# A minibinder against a DUF3467 domain-containing protein

The starting design is a 70-residue minibinder that rests its first and third helices against its target, a DUF3467 domain-containing protein. All structures and outcomes here are computed, reflecting predicted interface quality with no experiment behind them.

Target sequence: MAENKQPTVEWNDKDMRTTYVNATNVVAGREEVMMILGVNQAWQMNQEKVDVAISDRIVMNPYTAKRLAIMLSATVRAYENKYGKIDLGLTAPAASPAPTAPAADQKPAK

Starting design: DDEFFDETVDIIAKFLEEVMDASSRKEAEKYLKKAEKKIKKVFKKHGEDDVEDLLQDINNSGYQQFERDN

The two are predicted to dock like this:
Amino acid sequence: MAENKQPTVEWNDKDMRTTYVNATNVVAGREEVMMILGVNQAWQMNQEKVDVAISDRIVMNPYTAKRLAIMLSATVRAYENKYGKIDLGLTAPAASPAPTAPAADQKPAK
Amino acid sequence: DDEFFDETVDIIAKFLEEVMDASSRKEAEKYLKKAEKKIKKVFKKHGEDDVEDLLQDINNSGYQQFERDN
């Protein structure tokens, strides 16, 4: 009989900020995982460069990062099961038949 | 390829789907207890310790999902 009882956990959101992000970068070292979060501002102008306005740098230990990855993956899977698959177009099929048209997200050939 | 990761994600995803359709907090709590039992079993199967932090994350996510939908 393995029963784990935990103390009550209360989440205080009094000073919580709400931040929209659509750009992420995740880097891991041995002792920490870092997430850089921001907003891609390409929609603002026709510019030669695309700026990402960084709003947050979040650092967590690898154990916290693993639990977060589990919860994010589960949340997305539940969303897709209810509302339909999110197709990001990131993965080329391993056995895609011909023709071999170039996939999106590649730099234009010049 | 990480069976621990995949099994854990599947259980939690099913829990969240069930909470989306729950008609009462009592029904949502029943789904939570079911998910907690399955998660503890997966942790034991794979020799993982410290399941309680993940169980807390699951509980918080289920509560937020239920409040959003009801």

Binder helix 1 lies along a target helix. Its F5, T8, V9, I12, A13 and L16 cover a largely nonpolar strip around target I70, M71 and A74, while binder D10 forms a salt bridge with target R77. From helix 3, D53 and D57 pair with target R67, L54 and I58 meet target M71, and E52, Q56 and N60 reach the target's loop residues Q6, V9 and W11.

Each round makes replacements in the current lead, the best binder so far, which is initially the starting design.

## The target helix and its flanks

What happens when T8W, E17Q, I58L and N60W are made together?

Predicted affinity decreases sharply, and the set is dropped. The tryptophans add bulk without finding new partners, still meeting target I70 and W11. Binder Q17 keeps the hydrogen bond to target N81 but leaves A78, and binder L58 only grazes target M71, where isoleucine sat snugly. Thinner packing may contribute, though no single replacement can be blamed.

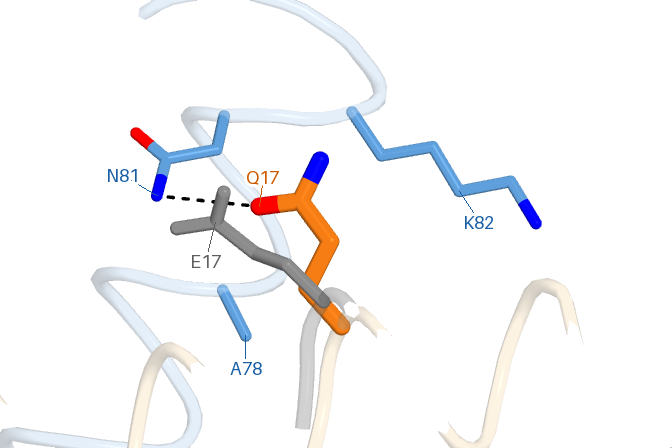
E17Q beside target A78, N81 and K82, with the old side chain in gray, the new one in orange and target residues in blue. Throughout, dashed lines are the polar contacts of just the one model drawn; only those that persist from model to model count as bonds in the text.

How does the design respond to V9Y, I12V, D21Q and D53E?

There is a large decrease in predicted affinity, so the lead stays. The binder cannot be placed reliably, leaving no new contacts to read. Binder V9 ordinarily nestles among target I70, S73, A74 and R77, and a tyrosine ring may be too large for that space.

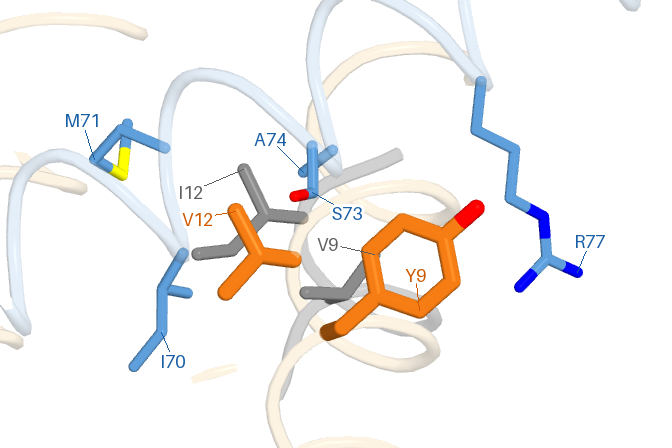
V9Y and I12V with target I70, M71, S73, A74 and R77.

What follows from A13S, E52N, L54V and N60V?

Predicted affinity decreases, and none is kept. Binder S13 and V60 retain the partners of the residues they replace, but N52 lets go of target Q6. Shortening binder L54 to valine preserves contact with target R67 while giving up I70 and M71, which plausibly leaves nonpolar surface uncovered.

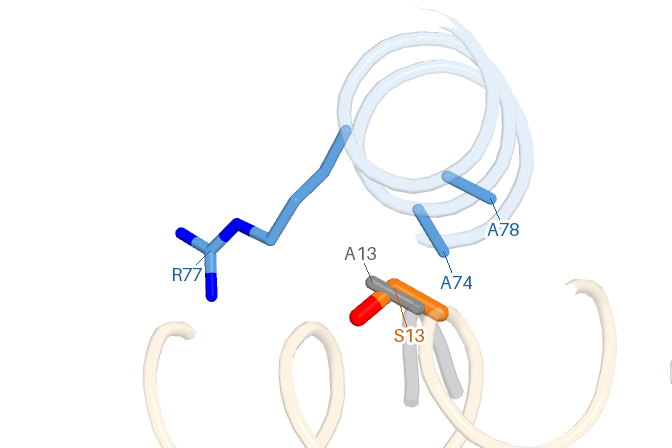
A13S with target A74, R77 and A78.

Where do V9L, D21E, D53W and S61V take the design?

Predicted affinity decreases steeply, leaving the lead in place. Binder W53 lies against target R67 but cannot form aspartate's salt bridge. Binder L9 keeps valine's partners and D6 gains a salt bridge to target R77, yet binder F5 loses target A69 and S73, and binder T8 loses target I70. The longer leucine may be nudging helix 1 out of position.

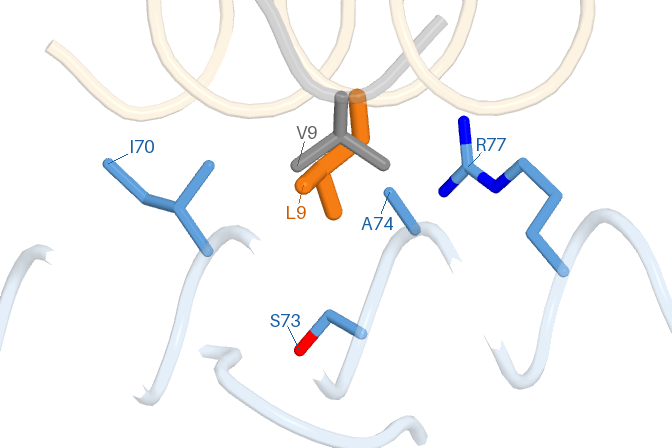
V9L with target I70, S73, A74 and R77.

## Around target R67 and R77

What is the effect of F4V, D53E, L54M and D57G?

The set decreases predicted affinity and is discarded. Binder M54 covers the same residues as leucine, but both salt bridges to target R67 disappear: binder E53 touches it without pairing, and G57 has no side chain to offer. Glycine also tends to destabilize helices, which may add to the cost.

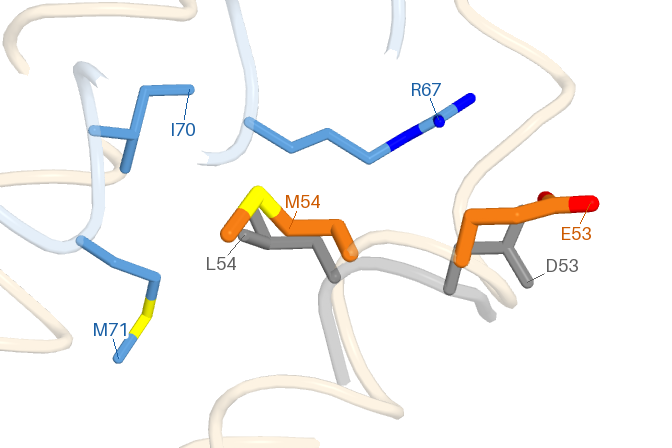
L54M and D53E with target R67, I70 and M71.

How do F5I, D10E, I12Q and E52K fare?

Predicted affinity decreases greatly, and the lead holds. Where binder F5 spanned target A69, I70 and S73, isoleucine reaches only I70. Binder Q12 puts a polar amide against target M71 and A74, a setting that probably suits a hydrocarbon better. The salt bridge to target R77 and the contact with Q6 also go.

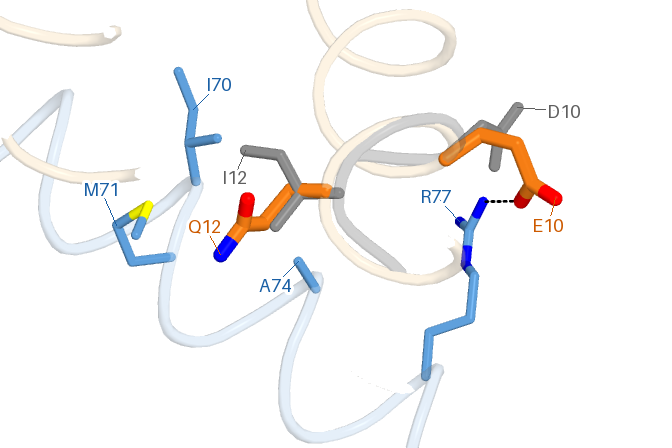
I12Q and D10E with target I70, M71, A74 and R77.

## The target loop and the neighboring helix face

What comes of D10Y, E52L, Q56M and I58K?

A sharp decrease in predicted affinity rules the set out. Binder Y10 merely brushes target R77, and the helix 3 replacements lose hold of target Q6, V9 and M71. Even the unchanged binder D57 parts from target R67 and M71. A charge at the formerly nonpolar position 58 may loosen the whole helix.

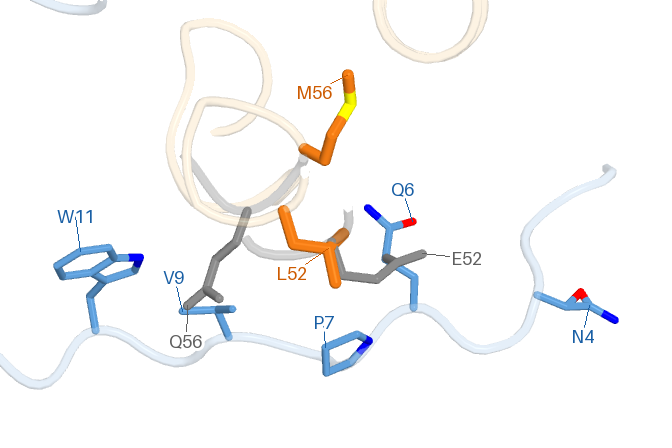
E52L and Q56M near target Q6, P7, V9 and W11.

Suppose the replacements are F5Y, A13M, K40T and S61L. What then?

Predicted affinity decreases by a wide margin, so these are dropped too. Several contacts are gained: binder Y5 hydrogen-bonds to target S73 and the A69 backbone, binder M13 reaches target A78, and binder L61 settles on target M71. Binder D10 loses its salt bridge, and L16 leaves target A74. The contacts do not readily explain so large a loss, though methionine may crowd the space alanine occupied.

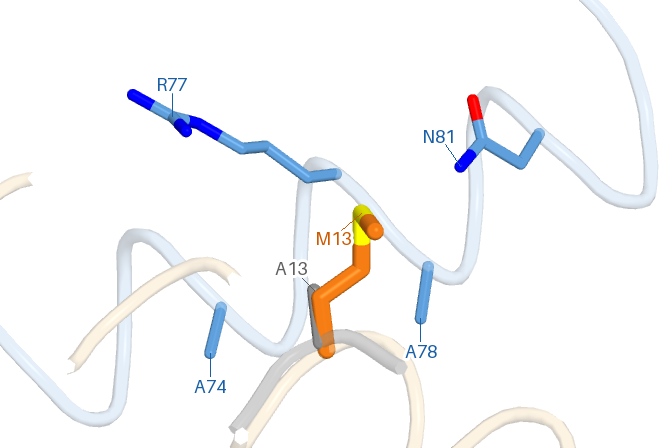
A13M with target A74, R77, A78 and N81.

What do I12L, L16V, E52T and Q56Y do?

They strongly decrease predicted affinity, and the starting design remains the lead. Binder Y56 adds target P7, while binder T52 loses target Q6. In the center, binder L12 only skims target M71 and A74, and binder V16 trades target A74 and T75 for A78. The strip appears to need the proper shape as well as nonpolar chemistry.

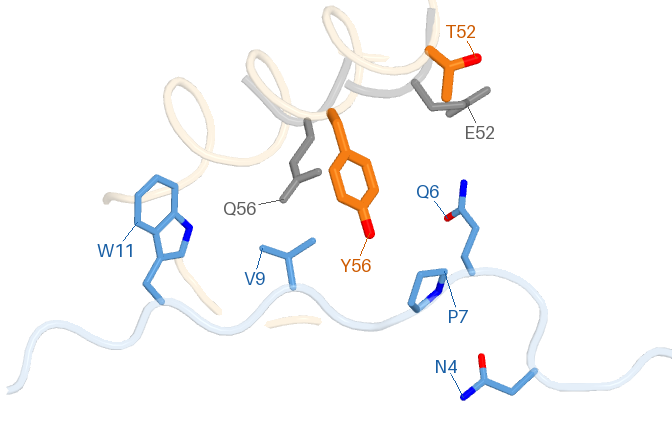
Q56Y and E52T near target Q6, P7, V9 and W11.

## The rim near target N81, and the surface beyond

How does E17R alone compare with the lead?

Predicted affinity increases, and this design becomes the current lead. Glutamate touched target A78 and hydrogen-bonded to N81, whereas arginine lies along target N81 and K82. Its long side chain may suit this rim, but the contacts give no clear explanation: it sits beside another positive charge, and binder F5 and V9 lose target S73 and R77, respectively.

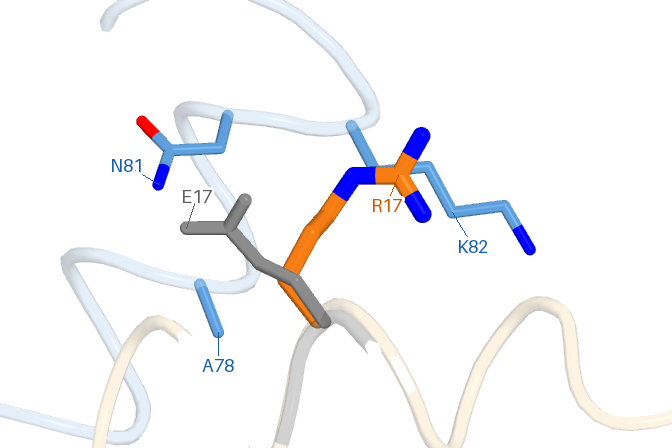
E17R with target A78, N81 and K82.

What does the charge reversal E36K bring?

Predicted affinity is essentially unchanged, so the lead keeps E36. This position is on binder helix 2, and neither side chain makes lasting contact with the target, which probably explains why its charge matters little.

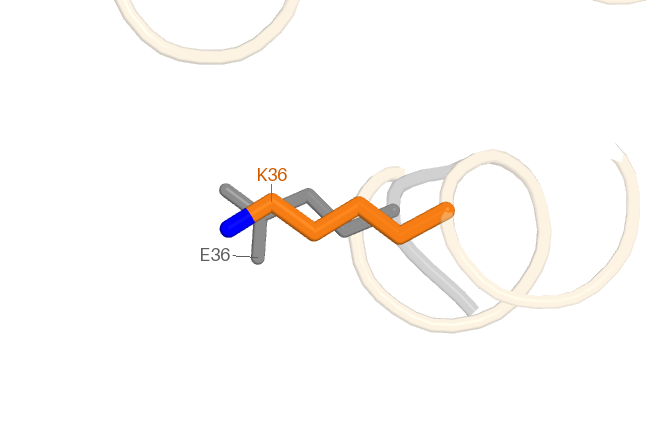
E36K, with no target residue close enough to be drawn.

## Target W11, R67 and the interface edges

What results from K40R, D57E, I58V and N60Y?

Together they increase predicted affinity, and all four pass into the current lead. The longer binder E57 keeps the salt bridge to target R67 and touches W11 in place of M71. Binder V58 still meets target M71, binder Y60 sets an aromatic ring against target W11, and binder Q56 gains a hydrogen bond to that tryptophan. Binder R40 stays clear of the target. Better enclosure of W11 is a plausible cause, though no replacement is isolated.

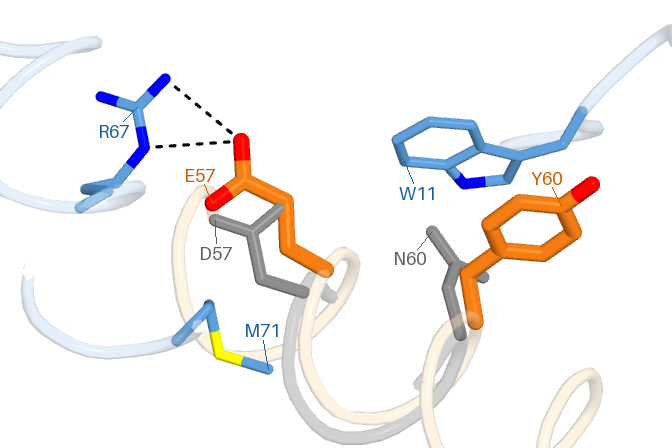
D57E and N60Y with target W11, R67 and M71.

How does this lead take R17T, E52Q, D53E and Y60R?

Predicted affinity decreases, and the set is left behind. Binder T17 hydrogen-bonds to target N81 but no longer reaches K82, and binder Q52 hardly meets target Q6. Binder E53 preserves its salt bridge. Although binder R60 still touches target W11, binder Q56 loses its hold there, so the cost may be spread across both edges.

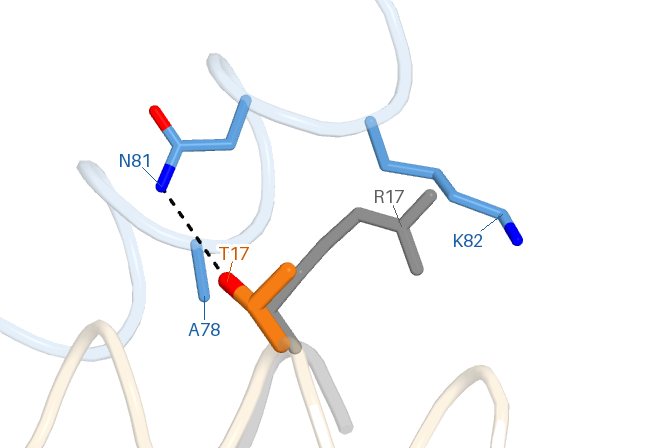
R17T with target A78, N81 and K82.

What about Q56D by itself?

Predicted affinity holds about level, and Q56 stays. The shorter aspartate keeps contact with target V9 but gives up both packing and hydrogen bonding with W11. That hydrogen bond therefore seems unlikely to account by itself for the earlier gain.

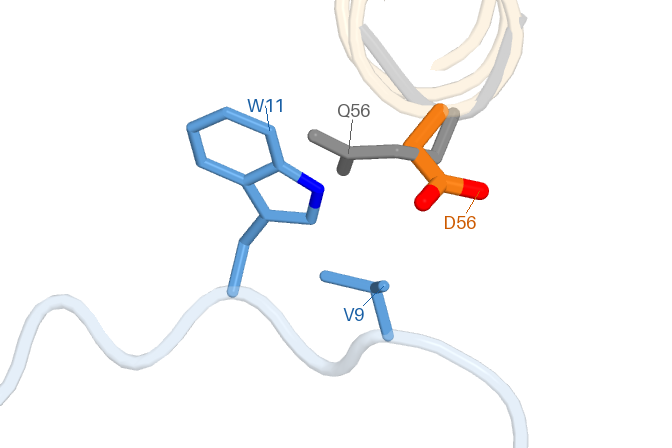
Q56D with target V9 and W11.

## Binder helix 1 against target I70 to R77

What happens with I12V alone?

There is no appreciable change in predicted affinity, and the lead retains I12. Valine is one carbon smaller but branches in the same place, and it still contacts target M71 and A74. This suggests that the second round's loss owed more to its other replacements, although the lead has since changed.

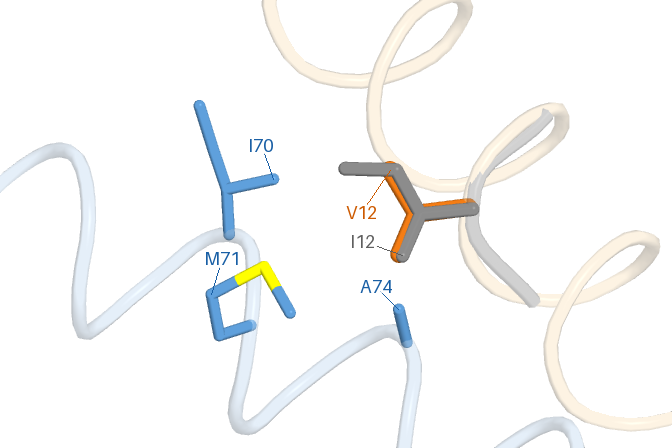
I12V with target I70, M71 and A74.

And how does D10E do on its own?

Predicted affinity stays much the same, so D10 remains. Either acid forms the salt bridge to target R77. Elsewhere, binder D53 loses its bridge to target R67 and binder Q56 leaves target W11, apparently at little cost.

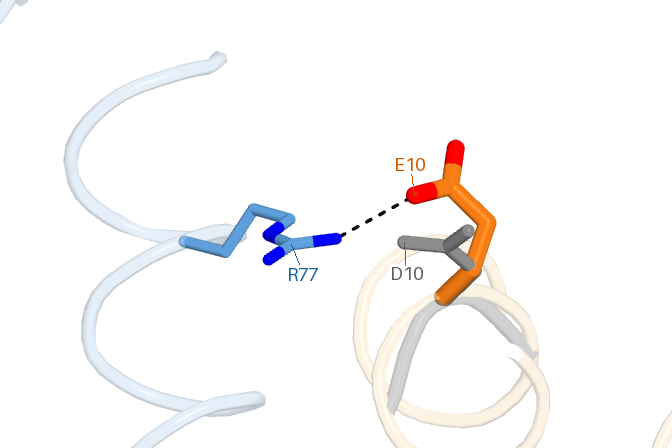
D10E with target R77.

Where do F4L, T8S, D10S and E52K leave the design?

Predicted affinity is roughly steady, and the lead is unchanged. Binder S8 still touches target I70, and binder S10 holds target R77 by a hydrogen bond instead of a salt bridge. Binder L4 and K52 lose target K66 and Q6, while binder D2 picks up a salt bridge to K66. These outer positions appear adaptable.

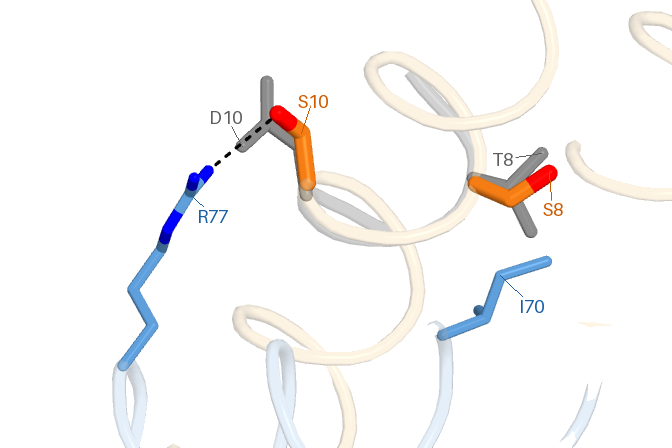
T8S and D10S with target I70 and R77.

What is the outcome of V9D, R40K, E52Y and E57Y?

Predicted affinity decreases drastically, and the set is rejected. No dependable bound arrangement emerges, so any explanation rests on the old contacts. Binder D9 would press a charge against target I70 and A74, and binder Y57 could not form glutamate's salt bridge with target R67.

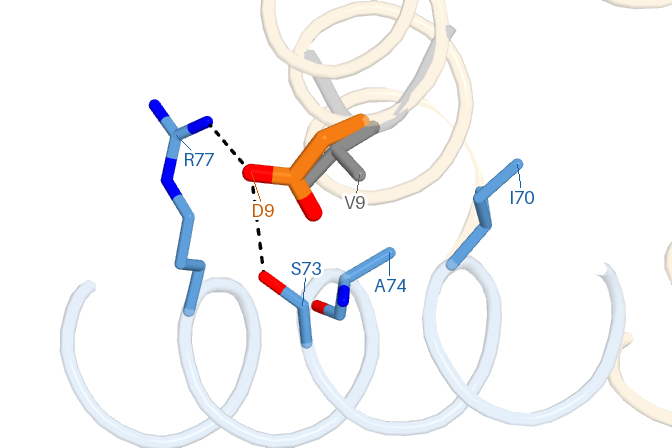
V9D with target I70, S73, A74 and R77.

## The whole interface

The best design overall carries E17R, K40R, D57E, I58V and N60Y. Its predicted affinity is far higher than that of the starting design, and its interface is modelled with confidence.

Final design: DDEFFDETVDIIAKFLREVMDASSRKEAEKYLKKAEKKIRKVFKKHGEDDVEDLLQEVNYSGYQQFERDN

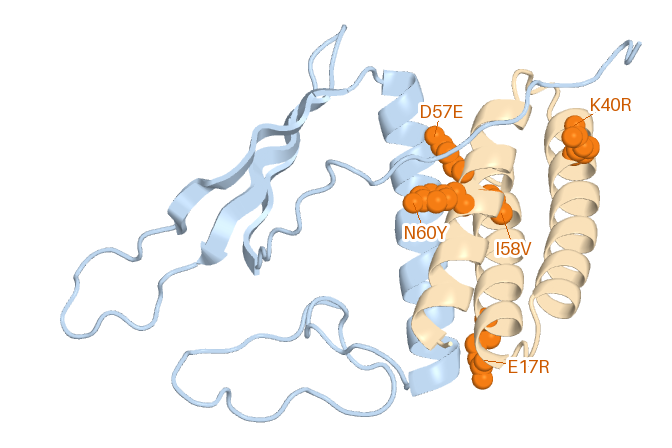
The final complex, with the target in pale blue, the binder in pale orange and side chains that differ from the start as orange spheres.

The predictions favor a closely fitted nonpolar face over target I70, M71, A74 and T75. On the binder, that means phenylalanine at 5, valine at 9, isoleucine or valine at 12 and 58, alanine at 13, and leucine at 16 and 54. Most of these preferences are inferred from grouped replacements.

Around that core, they favor acids at binder 53 and 57 facing target R67, and the combination of binder E57 and Y60 beside target W11. Arginine at binder 17, along target N81 and K82, is the only replacement shown to increase predicted affinity by itself. Binder positions 4, 8, 10, 36, 52 and 56 tolerate some variation.

The predictions argue against bulk or charge at binder 9, polar side chains in the nonpolar core, shortening binder L16 or L54, and leaving target R67 without an acidic partner.